Our target is a toxin from Saprospiraceae. The site we are looking at spans helices and neighbouring strands, and it mixes aromatic and aliphatic side chains with charged ones, many of them lysines.

Here is the target: MRFTFEISKLALNDLDEIWKYTAQQWSKQQANKYYKEIFQLINEICNNSELGKSIDEVKNGHRRINVKSHMIVYKIVNEKIYIDRILHQKMDIEKHLIE

And here is our starting design, a 79-residue minibinder that meets it with two helices: MTLEEQIAQKKRMIDGYHGQRRTLETLIEGARDERARRGDDASERRLDELNAALGAVMASFMVVVDEALEVQEALAAAQ

Here is the predicted structure of the unmutated complex.
């Protein structure tokens, strides 16, 4: 069953920063490719909501899944996917999920 | 249309994307407030529609950026 999704304002900002950083470090072509890979993974989450690993010990009801050097942090409520953050894998999830 | 004109057109479309995204983000914020107040199927469907529109705008942005990069490469090769 495919769920719908919402992207938080913070996650939209995370996407902007990832695109800028990737374009600066590599190229605009690589930034655009990474953007597409992130959205492709969000689509896969909508088709299989439990694809990511549970992180209930950090924040109840949340899951994470890696995409290159980042992770998508999301939750599932009433057959809808909420994309909360898209963080670098080395970031402390607990410190960045306050908002 | 010259390559320079094509690049200018793609840049205008990219600028339009930013405006479209800001407008949708504002509408989504209002729709979230309405869902919180009403909590009914209509307010949920409205929010779902706006989120889908945002996704479509972002997908269109990725296409336009690819096209702009292709035109820029063609212009560089012509110089």
């Amino acid at each position: 069953m495919r769920f719908t999704f919402e992207i938080s304002k913070l996650a939209l900002n995370d996407l902007d920063e990832i695109w800028k950083y990737t374009a600066q470090q590599w190229s605009k072509q690589q930034a655009n490719k990474y953007y597409k890979e992130i959205f492709q993974l969000i689509n896969e989450i909508c088709n299989n909501s439990e694809l990511g690993k549970s992180i209930d010990e950090v924040k109840n009801g949340h899951r994470r899944i890696n995409v290159k050097s980042h992770m998508i942090v999301y939750k599932i409520v009433n057959e809808k996917i909420y994309i909360d953050r898209i963080l670098h894998q080395k970031m402390d999830i607990e410190k960045h999920l306050i908002e | 249309m010259t390559l320079e004109e094509q690049i200018a057109q793609k840049k205008r479309m990219i600028d339009g994307y930013h405006g479209q995204r800001r407008t949708l983000e504002t509408l989504i914020e209002g729709a979230r407030d309405e869902r919180a107040r009403r909590g009914d199927d209509a307010s949920e469907r409205r929010l779902d529609e706006l989120n889908a529109a945002l996704g479509a705008v972002m997908a269109s942005f990725m296409v336009v950026v690819d096209e702009a990069l292709e035109v820029q490469e063609a212009l560089a090769a012509a110089q």

The structures and outcomes we discuss are computed rather than measured: they are a structural model's predictions, likely but unverified. Each step is made from, and compared with, the best design so far, which we call the parent sequence.

## Step 1: R32I and N51Q

We begin with R32I and N51Q, and the design ranks worse. The binder's Arg32 forms a salt bridge with target Glu6 and a hydrogen bond to the backbone of target Ile7, while binder Asn51 rests against that glutamate. Isoleucine can make neither bond, but the variant's placement is uncertain, so we cannot apportion blame.

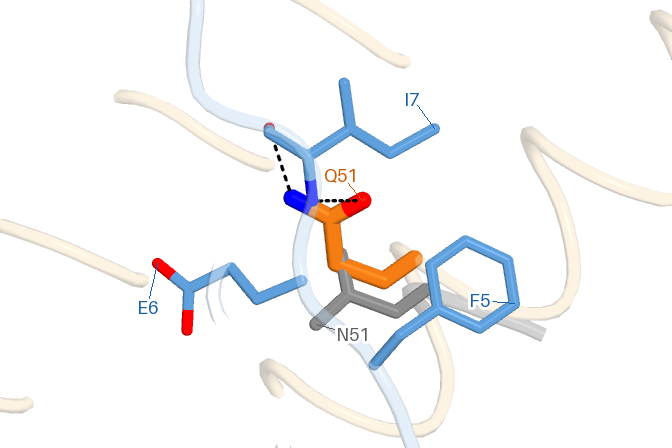
N51Q beside target Phe5, Glu6 and Ile7, with the old side chain gray, the new one orange and target residues blue. Here and below, any dashes link polar atoms that lie close in one sampled model; the discussion ignores those that don't recur across predictions.

## Step 2: R35F and V65Q

R35F with V65Q is predicted to bind worse. The parent's Arg35 pairs with target Glu6 and hydrogen-bonds to target Tyr82, which phenylalanine cannot do. That may be the cost, although binder Val65, lying against target Asn32, changes too.

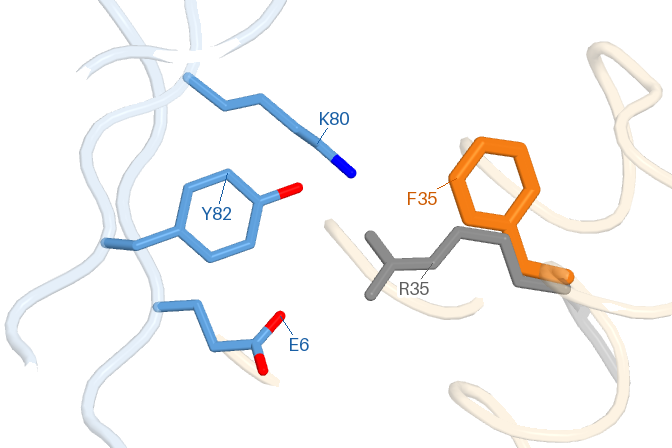
R35F near target Glu6, Lys80 and Tyr82.

## Step 3: L47Y and D66S

Together, L47Y and D66S rank far worse. Binder Leu47 touches target Glu6, and binder Asp66 bonds with the target's Asn32 and Lys36. Serine gives up the charge and tyrosine adds bulk; either might explain why no reliable arrangement emerges.

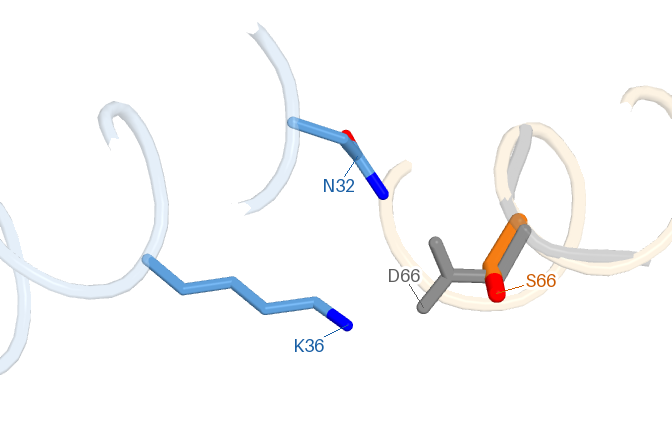
D66S laid onto the parent's pose, near target Asn32 and Lys36.

## Step 4: R32I

Now take R32I alone, which is predicted to be harmful. The binder has no clear position, plausibly because it loses arginine's bonds to target Glu6 and Ile7. The starting design remains our parent sequence.

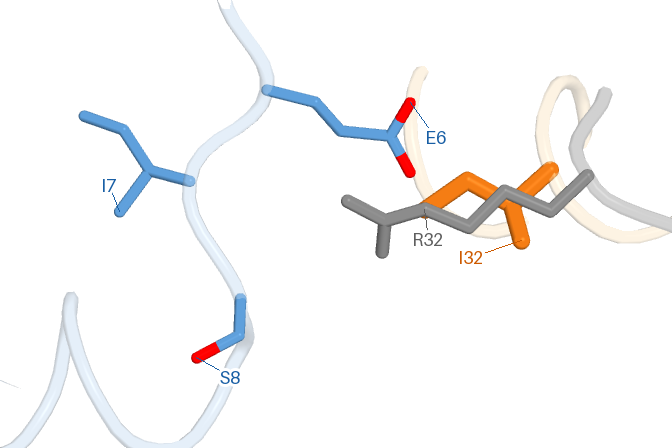
R32I beside target Glu6, Ile7 and Ser8.

## Step 5: R32I and M62F

Combine R32I with M62F, and the design ranks far better, becoming the parent sequence. Since R32I alone ranks worse, adding M62F makes the difference. Binder Met62 contacts target Asn32, Tyr35, Lys36 and Phe39; its replacement lies against Lys36, Phe39 and Gln40, where a rigid ring probably suits the aromatic neighbour.

The whole binder also shifts. Its Ile32 meets target Lys9, and its His18 settles against target Trp19 and Tyr35 while hydrogen-bonding to Asn32. In exchange, binder Arg21, Arg35 and Met58 let go of target Asp16, Tyr82 and Leu12, respectively.

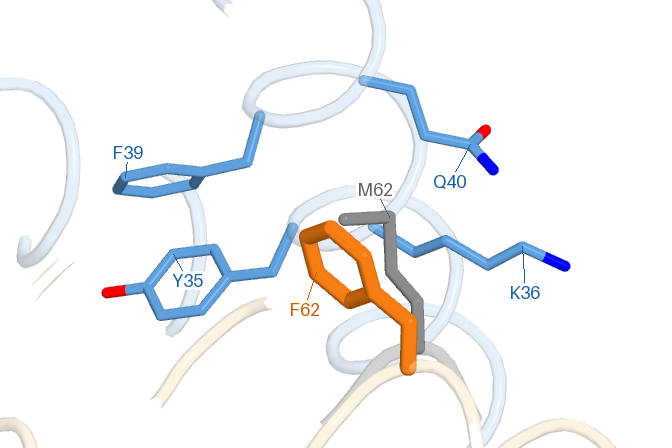
M62F near target Tyr35, Lys36, Phe39 and Gln40, with the old binder laid onto the new pose.

## Step 6: N51K and M58V

N51K and M58V are predicted to be very harmful together. The parent's Asn51 hydrogen-bonds to the backbone of target Ile7, and its Met58 covers target Tyr35 and Phe39. Lysine may miss that bond, and valine may be too short to reach those rings.

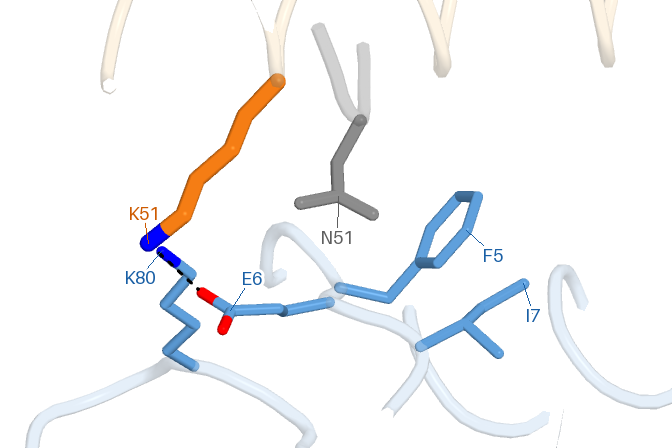
N51K among target Phe5, Glu6, Ile7 and Lys80.

## Step 7: H18F, D48R and F62Y

With H18F, D48R and F62Y, the design ranks far worse. The binder loses the histidine that bonds to target Asn32, reverses a charge paired with target Lys80, and adds a hydroxyl near target Phe39. Any of these could contribute.

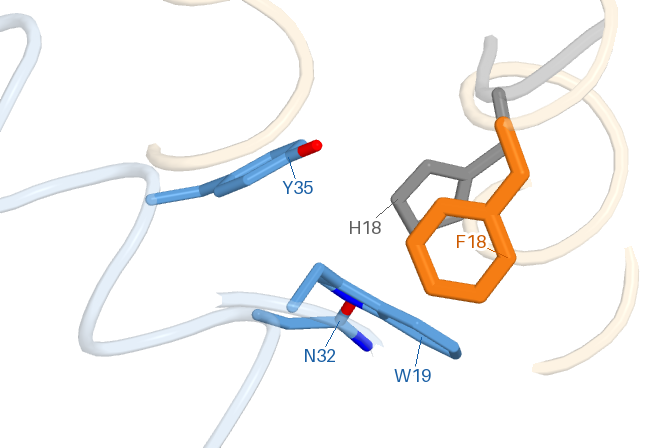
H18F overlaid on the parent's pose, with target Trp19, Asn32 and Tyr35.

## Step 8: L47R and V65I

The variant carrying L47R and V65I is predicted to bind far worse. Binder Leu47 leans on target Glu6, while binder Val65 only grazes target Asn32. These modest contacts don't explain so large a fall.

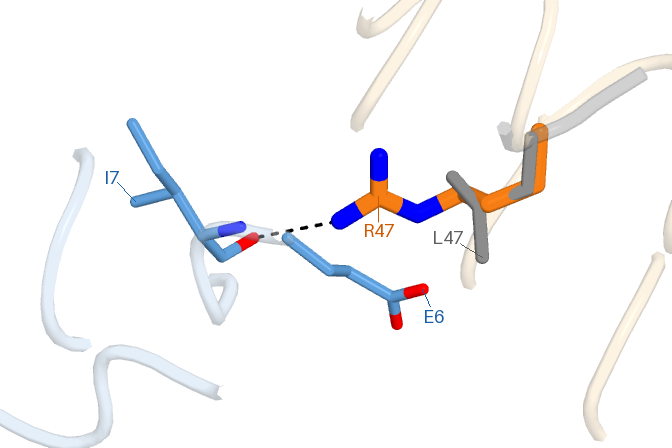
L47R beside target Glu6 and Ile7.

## Step 9: I32K and E44K

Next come I32K and E44K, which rank far worse. Binder Ile32 touches target Lys9, and binder Glu44 forms a salt bridge with target Lys80. Both changes therefore put lysine near lysine, making repulsion a reasonable guess.

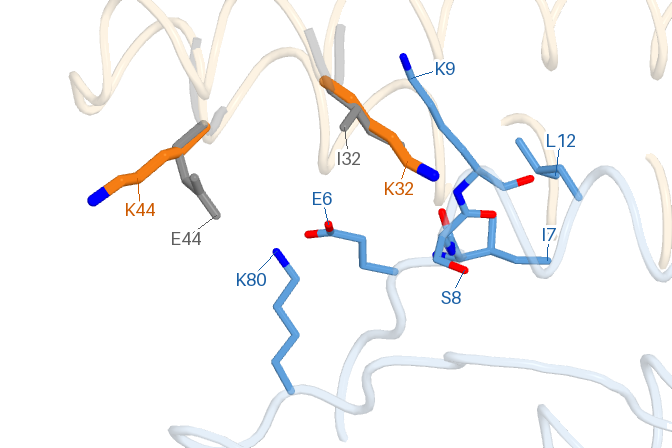
I32K and E44K on the parent's pose, with target residues including Glu6, Lys9 and Lys80.

## Step 10: I28R, R35V and L47M

Make I28R, R35V and L47M, and predicted binding is far worse. A charge replaces binder Ile28, which brushes the target's nonpolar Ile7 and Leu12. Meanwhile, target Glu6 loses its arginine partner and has its leucine neighbour replaced. We cannot separate these effects.

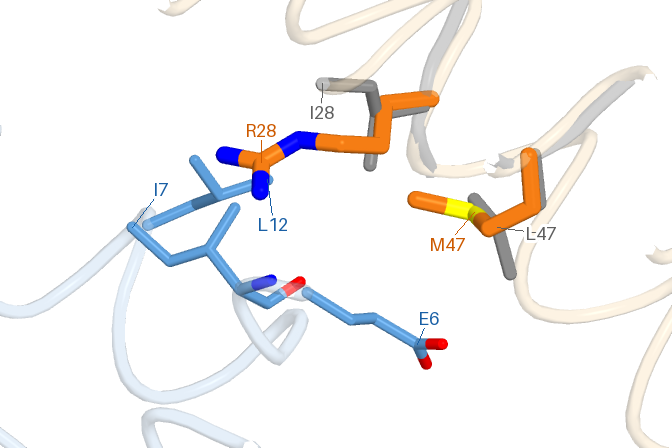
I28R and L47M laid onto the parent's pose, near target Glu6, Ile7 and Leu12.

## Step 11: E25L, F61Y and D66E

E25L, F61Y and D66E together rank far worse. The original side chains meet target Leu12, Asn32 and Lys36, respectively. The replacements look chemically compatible with those partners, and without a trustworthy structure the cause stays open.

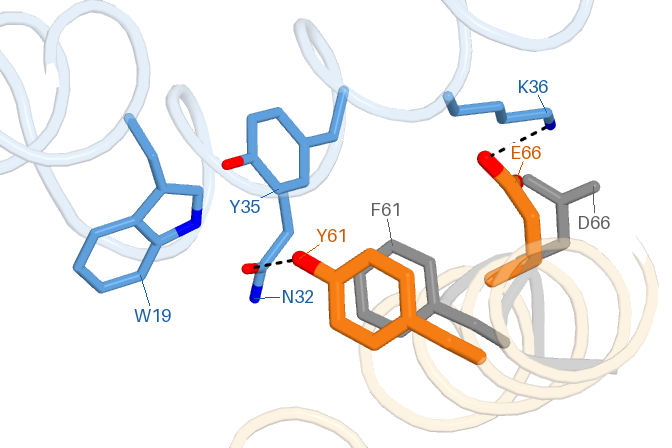
F61Y and D66E with target Trp19, Asn32, Tyr35 and Lys36.

## Step 12: E29D, L47F and F62Y

The combination of E29D, L47F and F62Y is predicted to be very harmful. It shortens a side chain touching target Lys9 and Leu12, and enlarges one touching target Glu6. F62Y recurs from step 7, hinting that a hydroxyl fits poorly near target Phe39, though neither step isolates it.

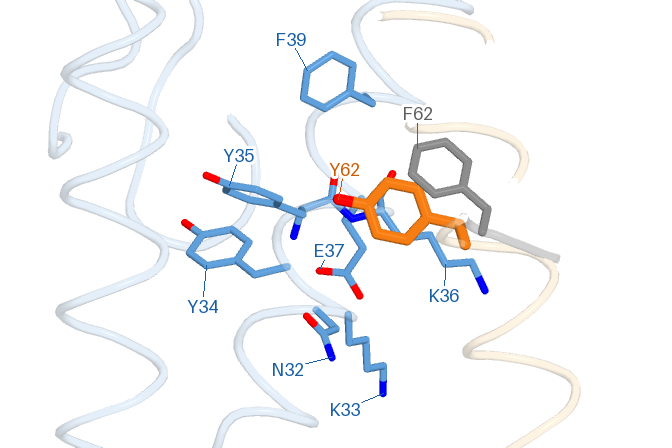
F62Y on the parent's pose, with target residues including Tyr35, Lys36 and Phe39.

## Step 13: E25K

E25K ranks better, and we carry it forward. The binder's Glu25 simply rests on target Leu12. Lysine keeps that contact, hydrogen-bonds to target Asn13 and forms a salt bridge with target Asp16, which also regains binder Arg21 as a partner. Positive charge seems to suit this acidic spot. Elsewhere, binder Phe62 trades target Gln40 for Tyr35.

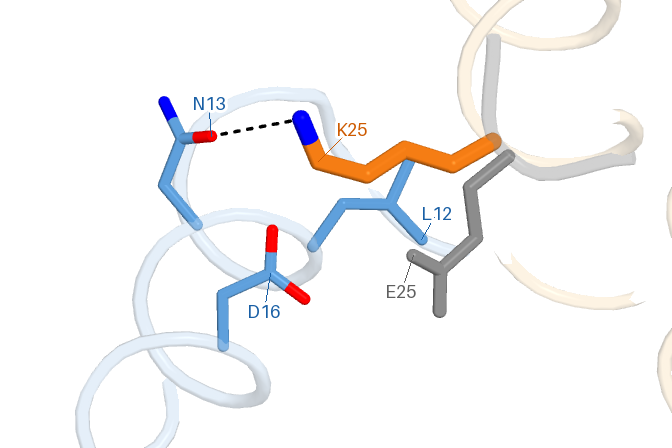
E25K beside target Leu12, Asn13 and Asp16.

## Step 14: L47V

L47V is predicted to be harmless, ranking about the same. Valine touches target Glu6 as leucine does, so the smaller side chain apparently suffices. The parent sequence keeps leucine.

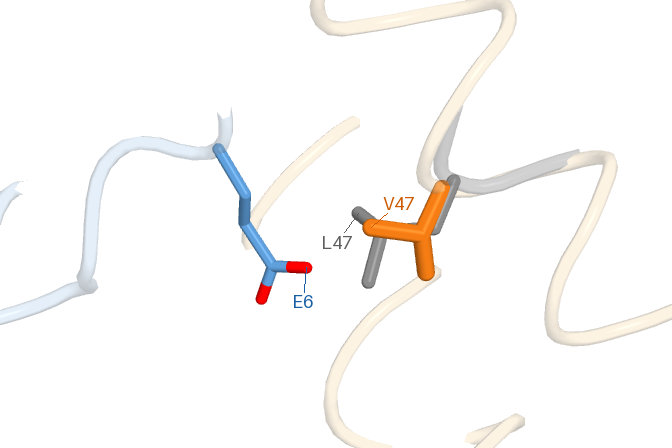
L47V next to target Glu6.

## Step 15: R35N, N51Y and V65H

R35N, N51Y and V65H give a design that ranks far worse. Binder His65 still meets target Asn32, but neither of the other new residues holds a lasting contact, so the bonds to target Glu6 and the Ile7 backbone disappear. The binder shifts, and its Glu44 parts from target Lys80. A loosened hold on the strands is the likely problem.

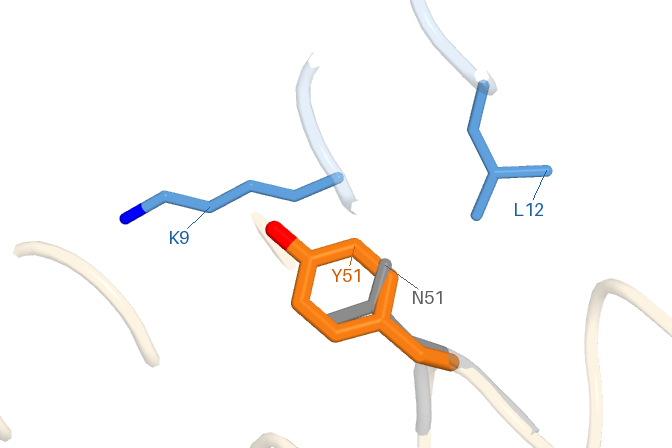
N51Y with target Lys9 and Leu12, the old binder laid onto the new pose.

## Step 16: E44R and L47P

E44R with L47P leaves the ranking about level, and the parent sequence stands. Binder Arg44 forfeits the salt bridge to target Lys80, while binder Pro47 only skims target Glu6. Perhaps removing an acid from beside that glutamate offsets the loss.

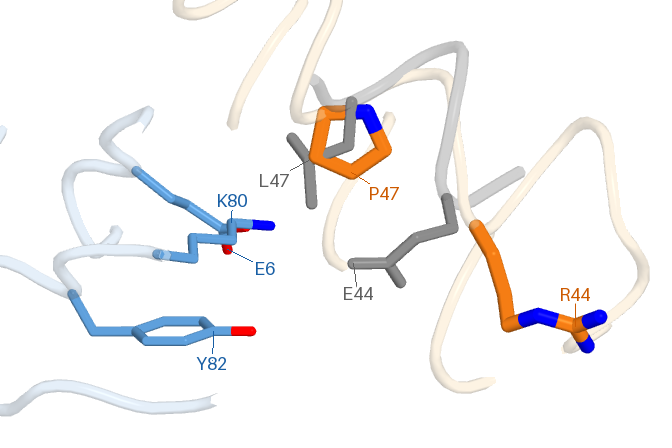
E44R and L47P near target Glu6, Lys80 and Tyr82.

## Step 17: F61M, A68L and L69E

F61M, A68L and L69E are predicted to be helpful as a group, and all are kept. Where binder Leu69 touches target Gln29, glutamate instead forms a salt bridge with target Lys33. Binder Phe61 lies against target Asn32, whereas methionine only brushes it and Tyr35. Binder position 68 makes no lasting contact either way. The salt bridge is a tempting explanation, but no variant tests it alone.

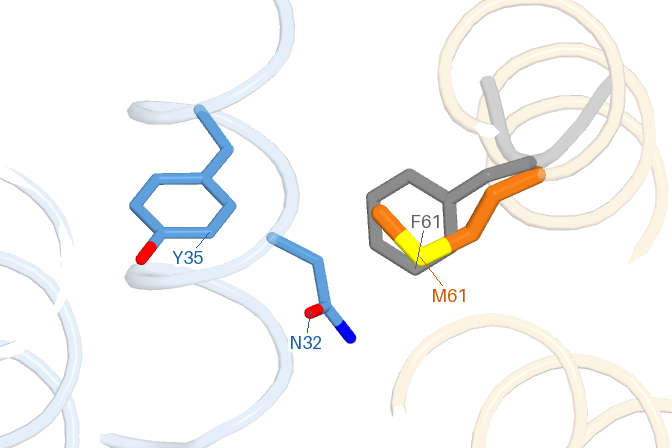
F61M beside target Asn32 and Tyr35.

## The resulting design

Our best design ranks far better than the start and carries E25K, R32I, F61M, M62F, A68L and L69E: MTLEEQIAQKKRMIDGYHGQRRTLKTLIEGAIDERARRGDDASERRLDELNAALGAVMASMFVVVDELEEVQEALAAAQ

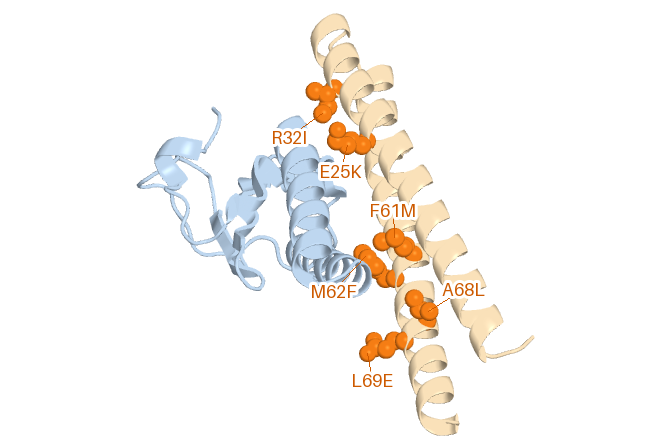
The whole final complex, with the target pale blue, the binder pale orange and side chains that differ from the start as orange spheres.

So what does this target want? At its aromatic patch, the predictions favor phenylalanine at binder position 62, against target Tyr35 and Phe39. Binder Met58 shares that surface, and binder His18 offers target Trp19 a ring and target Asn32 a hydrogen bond. Near target Asp16, they favor positive charge, supplied by binder Lys25 and Arg21. Of all these, Phe62 and Lys25 have the most direct support.

The favored design also answers the target's Lys9, Lys80, Lys36 and Lys33 with acids at binder positions 33, 48, 66 and 69, respectively. Along the strand, binder Arg35 pairs with target Glu6, and binder Asn51 bonds to the backbone of target Ile7. Binder positions 44 and 47 allow some variation.

The cautions come from combined changes, so hold them loosely. The predictions favor keeping the binder's Arg35 and Asn51, and avoiding tyrosine at its position 62, larger side chains at its position 47, and added positive charge facing several target lysines at once.